Editing an antibody Fv against a predicted RNA methylase from Solibacillus

The starting design is an antibody Fv modelled against a predicted RNA methylase from Solibacillus, possibly just one domain of it. All structures and effects on binding are computed rather than measured.

Target: MKNLFPKNNKLQITSFMDIRYDGSYTIGDVTPTEYNCTTKDFTMYVHAGEVEVQHLFEEGFLIQCKNLQKLTIERNAK

Starting design: VH: EVQLQQSGAELVKPGASVKLSCTSSGFTSRILSIQWVKQRPEEGLEWIGRILYVNGNTKYDPKFQGKATITVDTSSNTAYLQLNSLTSEDTALYYCTRVTLGSRGILDYWGQGTLVTVSA VL: DIQMTQSPASLSASVGETVTITCRASGNINNYLSWFQQKQGKSPQLLVYSASNLADGVPSRFSGSGSGTQYSLKINSLQPEDFGTYYCQHYDFLPLTFGGGTKLEIK

Predicted structure:
């Protein structure tokens, strides 16, 4: 696997509505109200009244939430 | 090697429907999504929509709502594009694509395209 | 939805010249912009992603730049194999829209 730009992974949360991650991840549960994923460094759990996936690329995702109820980000164990 | 193999050319009458296929092979990573792109002669590229393999959910550009239906058969790694109520405006080359951003770089894979010709 | 305005629509240039193609987005796309090259009879191929990163195998005479709503693709020292059509595409929020394309013809 080639990487032409070694750069930091980025998690961005805008107004508790848009959640974007630039970096490698493994998708977990995806339901109308839940989005879960695991990266090298953390595991993320999203619960909202509505979860809408904009896109799932291999090195990034963008989701939109309505009525975000809980966002949990846990550092992965070493 | 990795590729997106699309179904063969179609010649169809106005008002009919057509279903195009796109089969993924040779990839080592799990397929997350497949996108479809339209290109008319002398025209540019138009994004039609995408399907998520994880749950089958679709999103379309508004101009293709009702025209296009994207589906997937995950057991065969095959995505489909159905075009309904065909008109001459639907005569075009249709591509499937997989946009990948590997941790070591970005590779963008396109199928070879399927020509759909709508003729009375 | 974001509209991409690409200019020029066509361009003629000689081998060895430097050319610049521009794309304007109707709103901020946060550098989530790709450039594609399509040669006659072939599928498009990715040249640049994230506004300025070259895809694997792309010659260094290509470079992308820009931010916000204004983006450019520059081709230094134009080669015969560079003629074809170039498209920008944003990949911020859906729908993922393309620019209208720039047809590059070599004199």

Numbering is sequential along each chain; binder residues carry VH or VL, and the rest are the target's. The Fv sits along target strand E52 to F57 and the acidic loop E58 and E59. VH covers V53, L56 and F57, with salt bridges from VH K59 to E52 and VH R98 to E58. VL meets Q54, H55 and F57 and reaches across to R20 and D22. Each round is compared with the reference, the best design so far.

1. VH V99→T adds a hydroxyl to a CDR-H3 position that rests against target F57. The edit is predicted to destabilize the complex and is dropped. No reliable pose emerges, so contacts cannot explain the result.

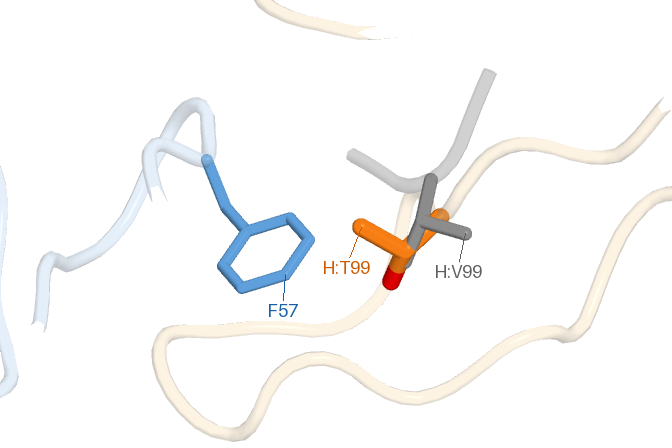
VH V99→T beside target F57, with the old side chain gray, the new one orange and the target blue. Here and below, any dashes link polar atoms that lie close in one sampled model; the text follows the consensus of the predictions, so the two can differ.

2. VH L101→K replaces a CDR-H3 leucine that touches target F57 and shares a backbone hydrogen bond with E59. Predicted binding is stronger, and this becomes the reference. The lysine lies against E59, as does VH I106, while VH T100 bonds to E58 and VH L32 reaches Y25. A positive charge probably suits the acidic loop, although no salt bridge appears.

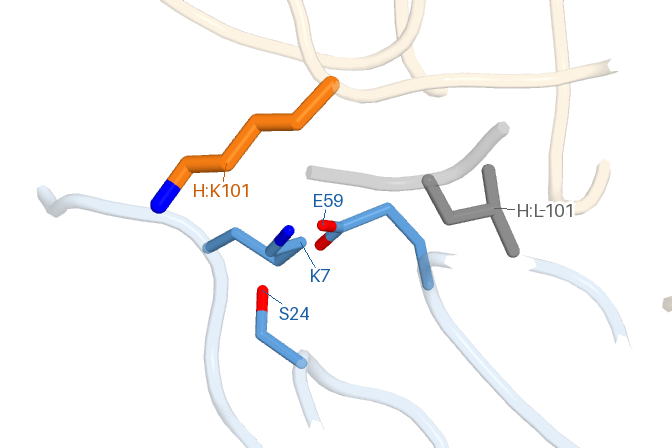
VH L101→K with target K7, S24 and E59, the old binder overlaid on the new pose.

3. VH T28→S trims a CDR-H1 residue with no lasting target contact. Predicted binding is essentially unchanged, and threonine stays. Serine makes no lasting contact either, which likely explains the indifference.

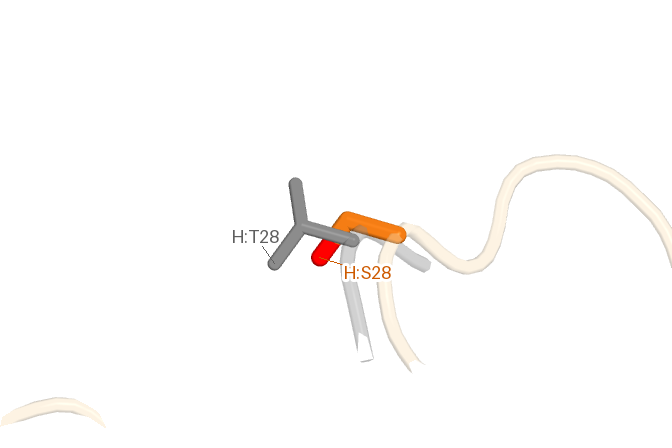
VH T28→S, with no target residue near enough to draw.

4. VL Y32→R replaces a CDR-L1 tyrosine that lies against target R20 and D22 and hydrogen-bonds to both. This is expected to hurt and is not kept. Arginine forms a salt bridge with D22 but brings its charge close to R20, and packing on Y25, E59 and D18 is lost elsewhere. Repulsion may offset the new pairing.

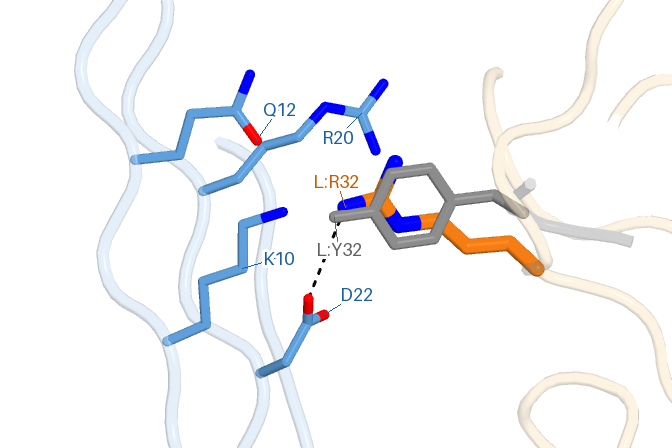
VL Y32→R among target K10, Q12, R20 and D22.

5. VH N55→M puts a longer, nonpolar side chain at a CDR-H2 position that grazes target V30. Predicted binding is weaker, so the reference stands. The variant cannot be placed with confidence, leaving the cause open.

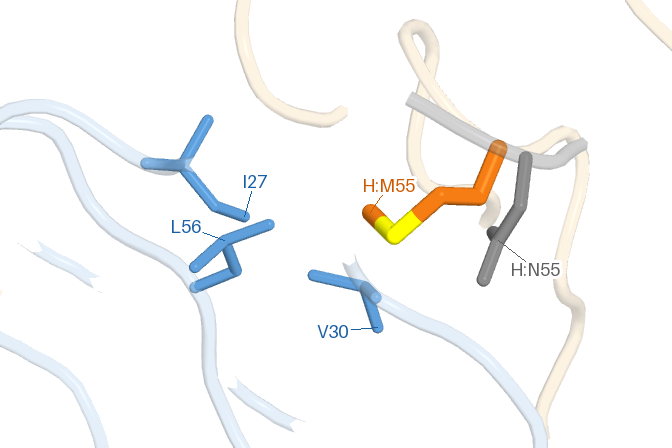
VH N55→M near target I27, V30 and L56.

6. VH L32→W enlarges a CDR-H1 residue nestled against target Y25, L56 and E58. The edit is predicted to destabilize the complex and is set aside. Tryptophan adds contact with I27 and F57, but the pose shifts, breaking the VH R98 salt bridge to E58 and the VH S33 bond to the L56 backbone. The ring seems to gain surface at the expense of polar anchors.

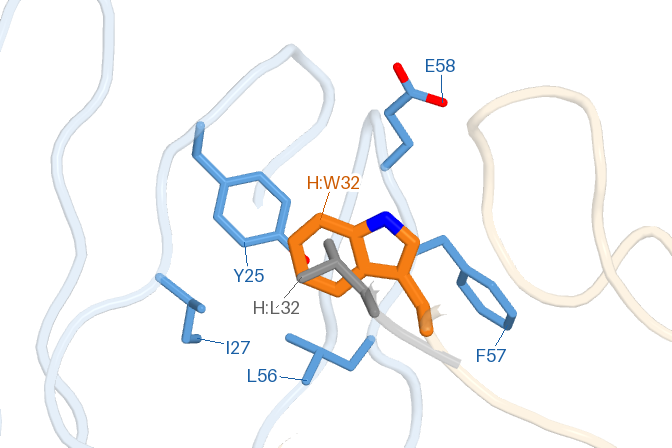
VH L32→W with target Y25, I27, L56, F57 and E58.

7. VL D92→L removes a CDR-L3 aspartate that pairs with target R20 and bonds through its backbone to H55. Predicted binding is far weaker, and aspartate stays. There is no trustworthy pose to inspect, but losing the charge partner of R20 is a plausible cause.

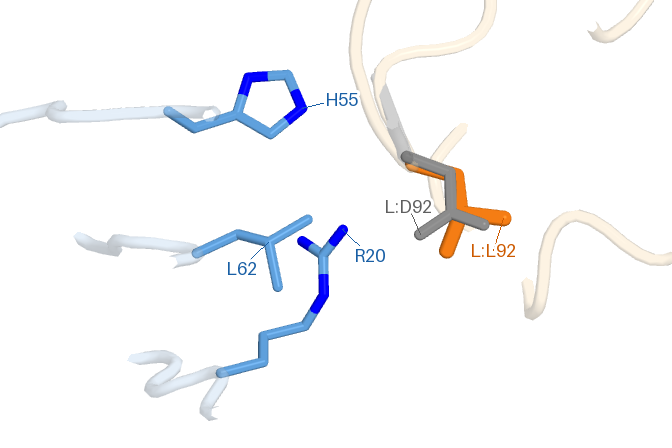
VL D92→L with target R20, H55 and L62.

8. VL Y49→L changes a framework residue that only brushes target K7. The swap is expected to hurt and is dropped. Leucine has no steady contact, and VH T100 loses its bond to E58. The effect may be indirect, perhaps through support of CDR-H3.

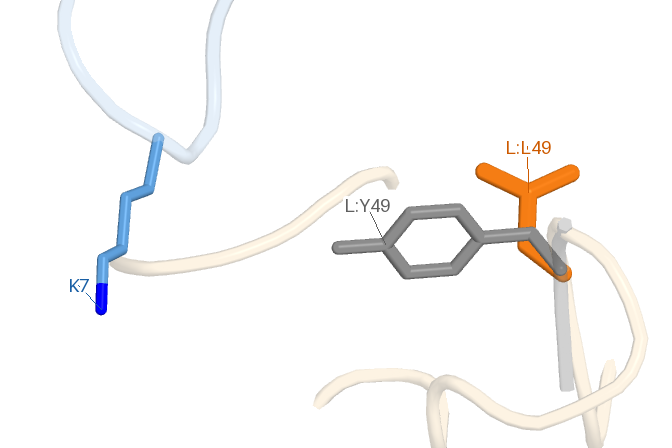
VL Y49→L near target K7.

9. VL L94→Y replaces a CDR-L3 leucine that presses on target Q54 and bonds to it through the backbone. It is predicted to destabilize the complex severely, so leucine remains. No dependable pose results, and crowding by the ring is only a guess.

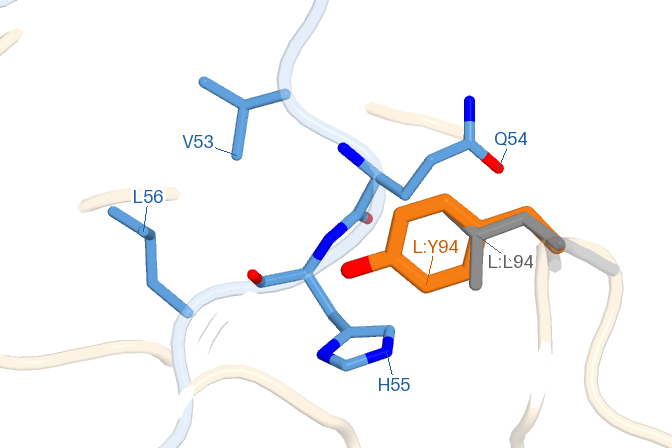
VL L94→Y with target V53, Q54, H55 and L56, the variant overlaid on the earlier pose.

10. VL L94→D puts a short acid in place of the same leucine against target Q54. Predicted binding is weaker, and the reference holds. Aspartate only skims Q54 and H55, and the backbone bond to Q54 disappears, as does that from VL Y91 to H55. Leucine's packing probably keeps this loop seated on the strand.

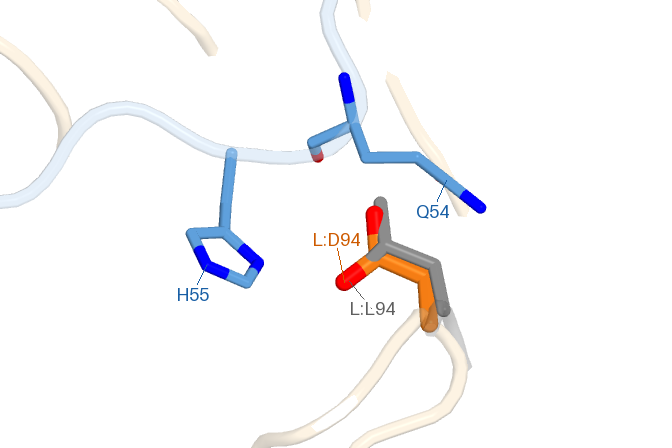
VL L94→D beside target Q54 and H55.

11. VH I106→G removes a CDR-H3 side chain that leans on target E59. The edit is expected to help and joins the reference. Glycine makes no steady contact, but VH K101 now meets E58, VH L32 trades Y25 for F57, and VH R104 approaches the like-charged K7. Hydrogen bonds from VH S33 and VH T100 are lost. Glycine may let the loop settle differently, though these mixed changes do not clearly explain the gain.

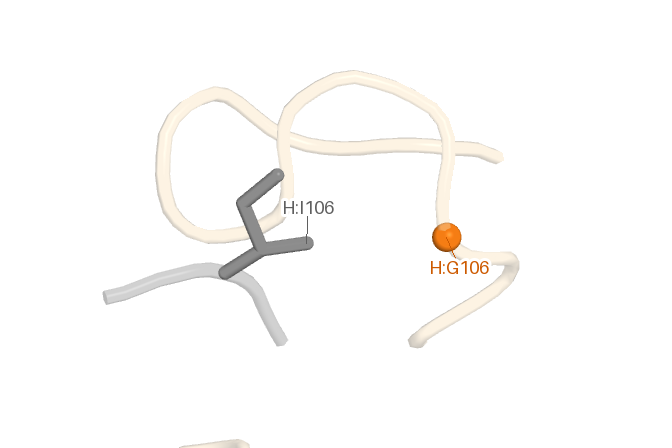
VH I106→G, the old binder overlaid on the new pose, with no target residue near enough to draw.

12. VL L94→F sets a nonpolar ring where leucine now touches target Q54 and H55 and bonds to Q54 through its backbone. Predicted binding is much weaker, and the edit is discarded. Phenylalanine touches both residues but lacks the backbone bond. Taken with tyrosine and aspartate, this suggests that leucine's shape matters beyond its hydrophobicity.

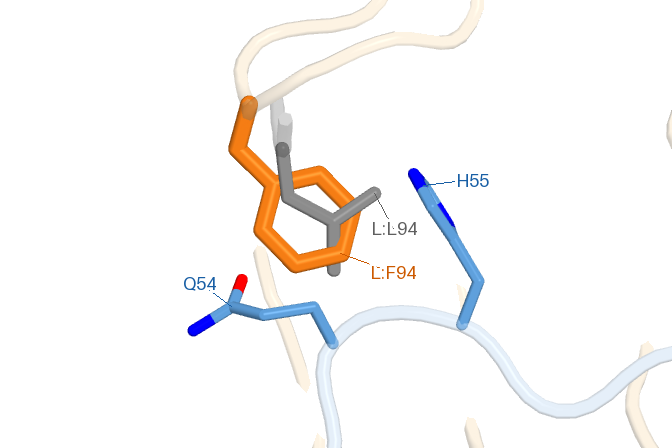
VL L94→F beside target Q54 and H55.

13. VL Y32→D exchanges the tyrosine covering target R20 and D22, and bonded to D22, for an acid. This is expected to hurt, so tyrosine stays. Aspartate pairs with R20 but leaves D22, and VH R104 loses its links to N8, N9 and E59. Either charge apparently satisfies only half of the R20 and D22 pair, whereas tyrosine engages both.

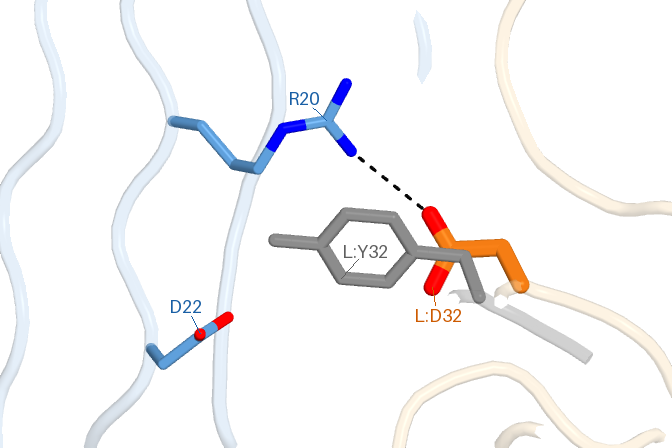
VL Y32→D with target R20 and D22.

14. VL L96→F enlarges a CDR-L3 residue at the fringe of target H55. Predicted binding stays about level, and the reference is unchanged. The ring packs against H55 and F57, but VL Y91 and VL D92 lose their backbone bonds to H55. Gain and loss appear to cancel.

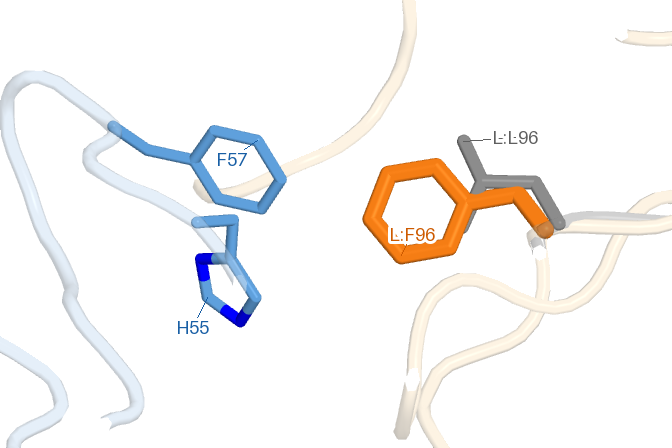
VL L96→F with target H55 and F57.

15. VH V99→T returns to the valine against target F57, now in a loop carrying VH K101 and VH G106. It is predicted to stabilize the complex and enters the reference. Threonine keeps the F57 contact and hydrogen-bonds to the backbone and side chain of E58, while VH S29 and VH K101 give up bonds to that residue. VH G102 bonds to E59, and VH S33 regains the L56 backbone. The contrast with round 1 suggests that one or both intervening edits position the hydroxyl usefully.

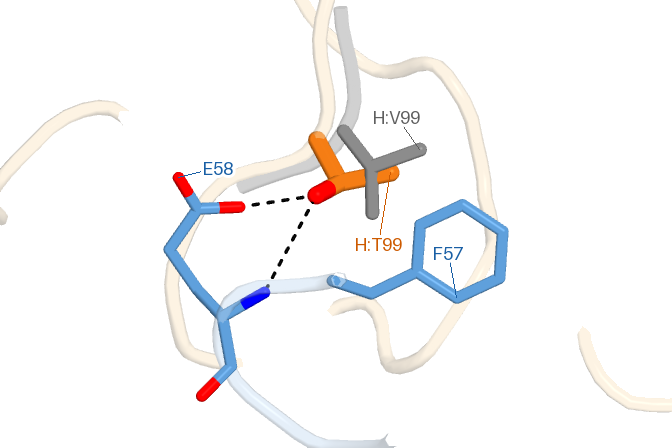
VH V99→T with target F57 and E58.

16. VH T100→P alters a CDR-H3 residue in only glancing contact with target E58. The edit is expected to hurt badly and is dropped. Proline reaches F57, but VH T99 loses both F57 and the E58 backbone, and VH G102 releases E59. Proline's constrained backbone probably distorts the loop.

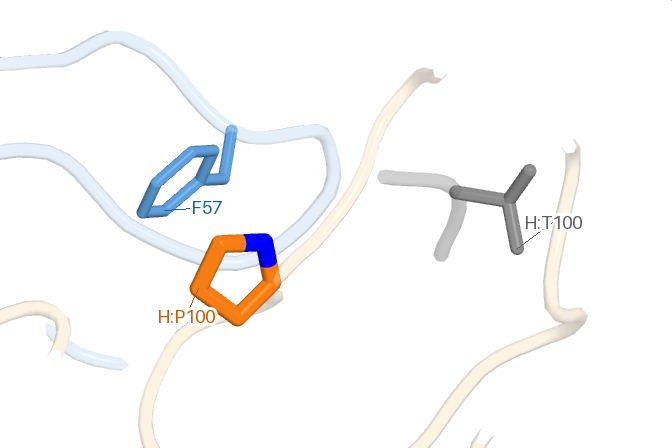
VH T100→P near target F57, the old binder overlaid on the new pose.

17. VH L32→V shortens the leucine that rests on target L56 and bonds through its backbone to E58. Predicted binding is weaker, so leucine is retained. Valine touches L56, F57 and E58 but lacks that bond. As with tryptophan, wider packing seems not to repay a lost polar link.

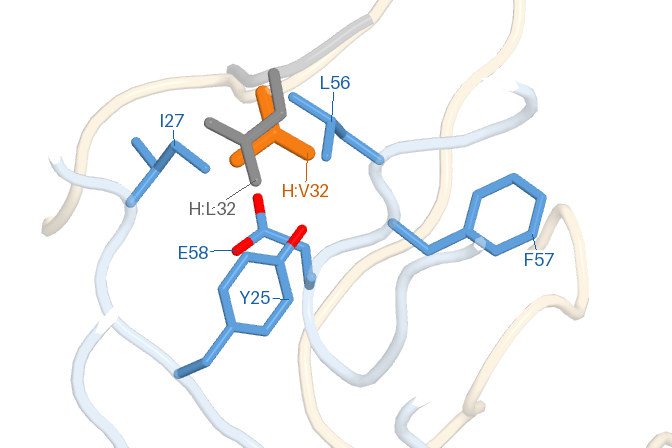
VH L32→V with target Y25, I27, L56, F57 and E58.

The best design is the reference from round 15, carrying VH V99→T, VH L101→K and VH I106→G, all in CDR-H3. Its modelled interface is confident, and its predicted binding is far stronger than at the start.

Final design: VH: EVQLQQSGAELVKPGASVKLSCTSSGFTSRILSIQWVKQRPEEGLEWIGRILYVNGNTKYDPKFQGKATITVDTSSNTAYLQLNSLTSEDTALYYCTRTTKGSRGGLDYWGQGTLVTVSA VL: DIQMTQSPASLSASVGETVTITCRASGNINNYLSWFQQKQGKSPQLLVYSASNLADGVPSRFSGSGSGTQYSLKINSLQPEDFGTYYCQHYDFLPLTFGGGTKLEIK

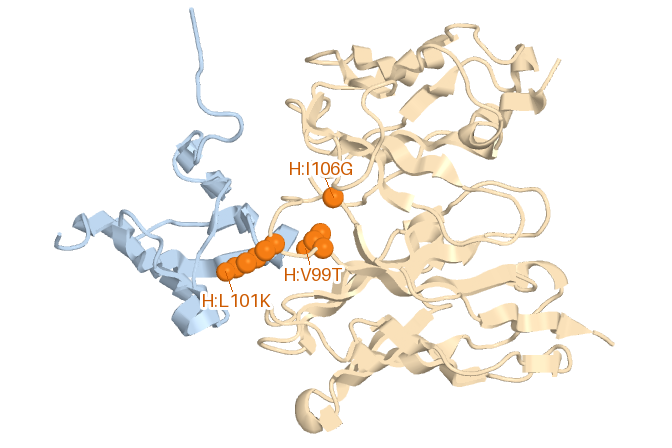
The whole final complex, with the target pale blue, the binder pale orange and the changed side chains as orange spheres.

At the target's F57, E58 and E59, the predictions favor a positive, hydrogen-bonding CDR-H3. VH R98 and VH R104 supply salt bridges, lysine suits VH 101, and glycine suits VH 106. Threonine at VH 99 is favored in this edited loop but not in the starting one.

Along the target strand, the predictions favor preserved backbone hydrogen bonds and medium-sized aliphatic packing, with leucine at VH 32 and VL 94. Near R20 and D22, they favor an acid at VL 92 and a neutral tyrosine at VL 32. VH R50, VH L52, VH K59 and VL F93 also carry the modelled interface, though no round tests them.

The predictions argue against aromatics or an acid at VL 94, either charge at VL 32, proline at VH 100, and extra packing that costs polar anchors. Even lightly engaged residues such as VH N55 and VL Y49 are preferred over the replacements tried.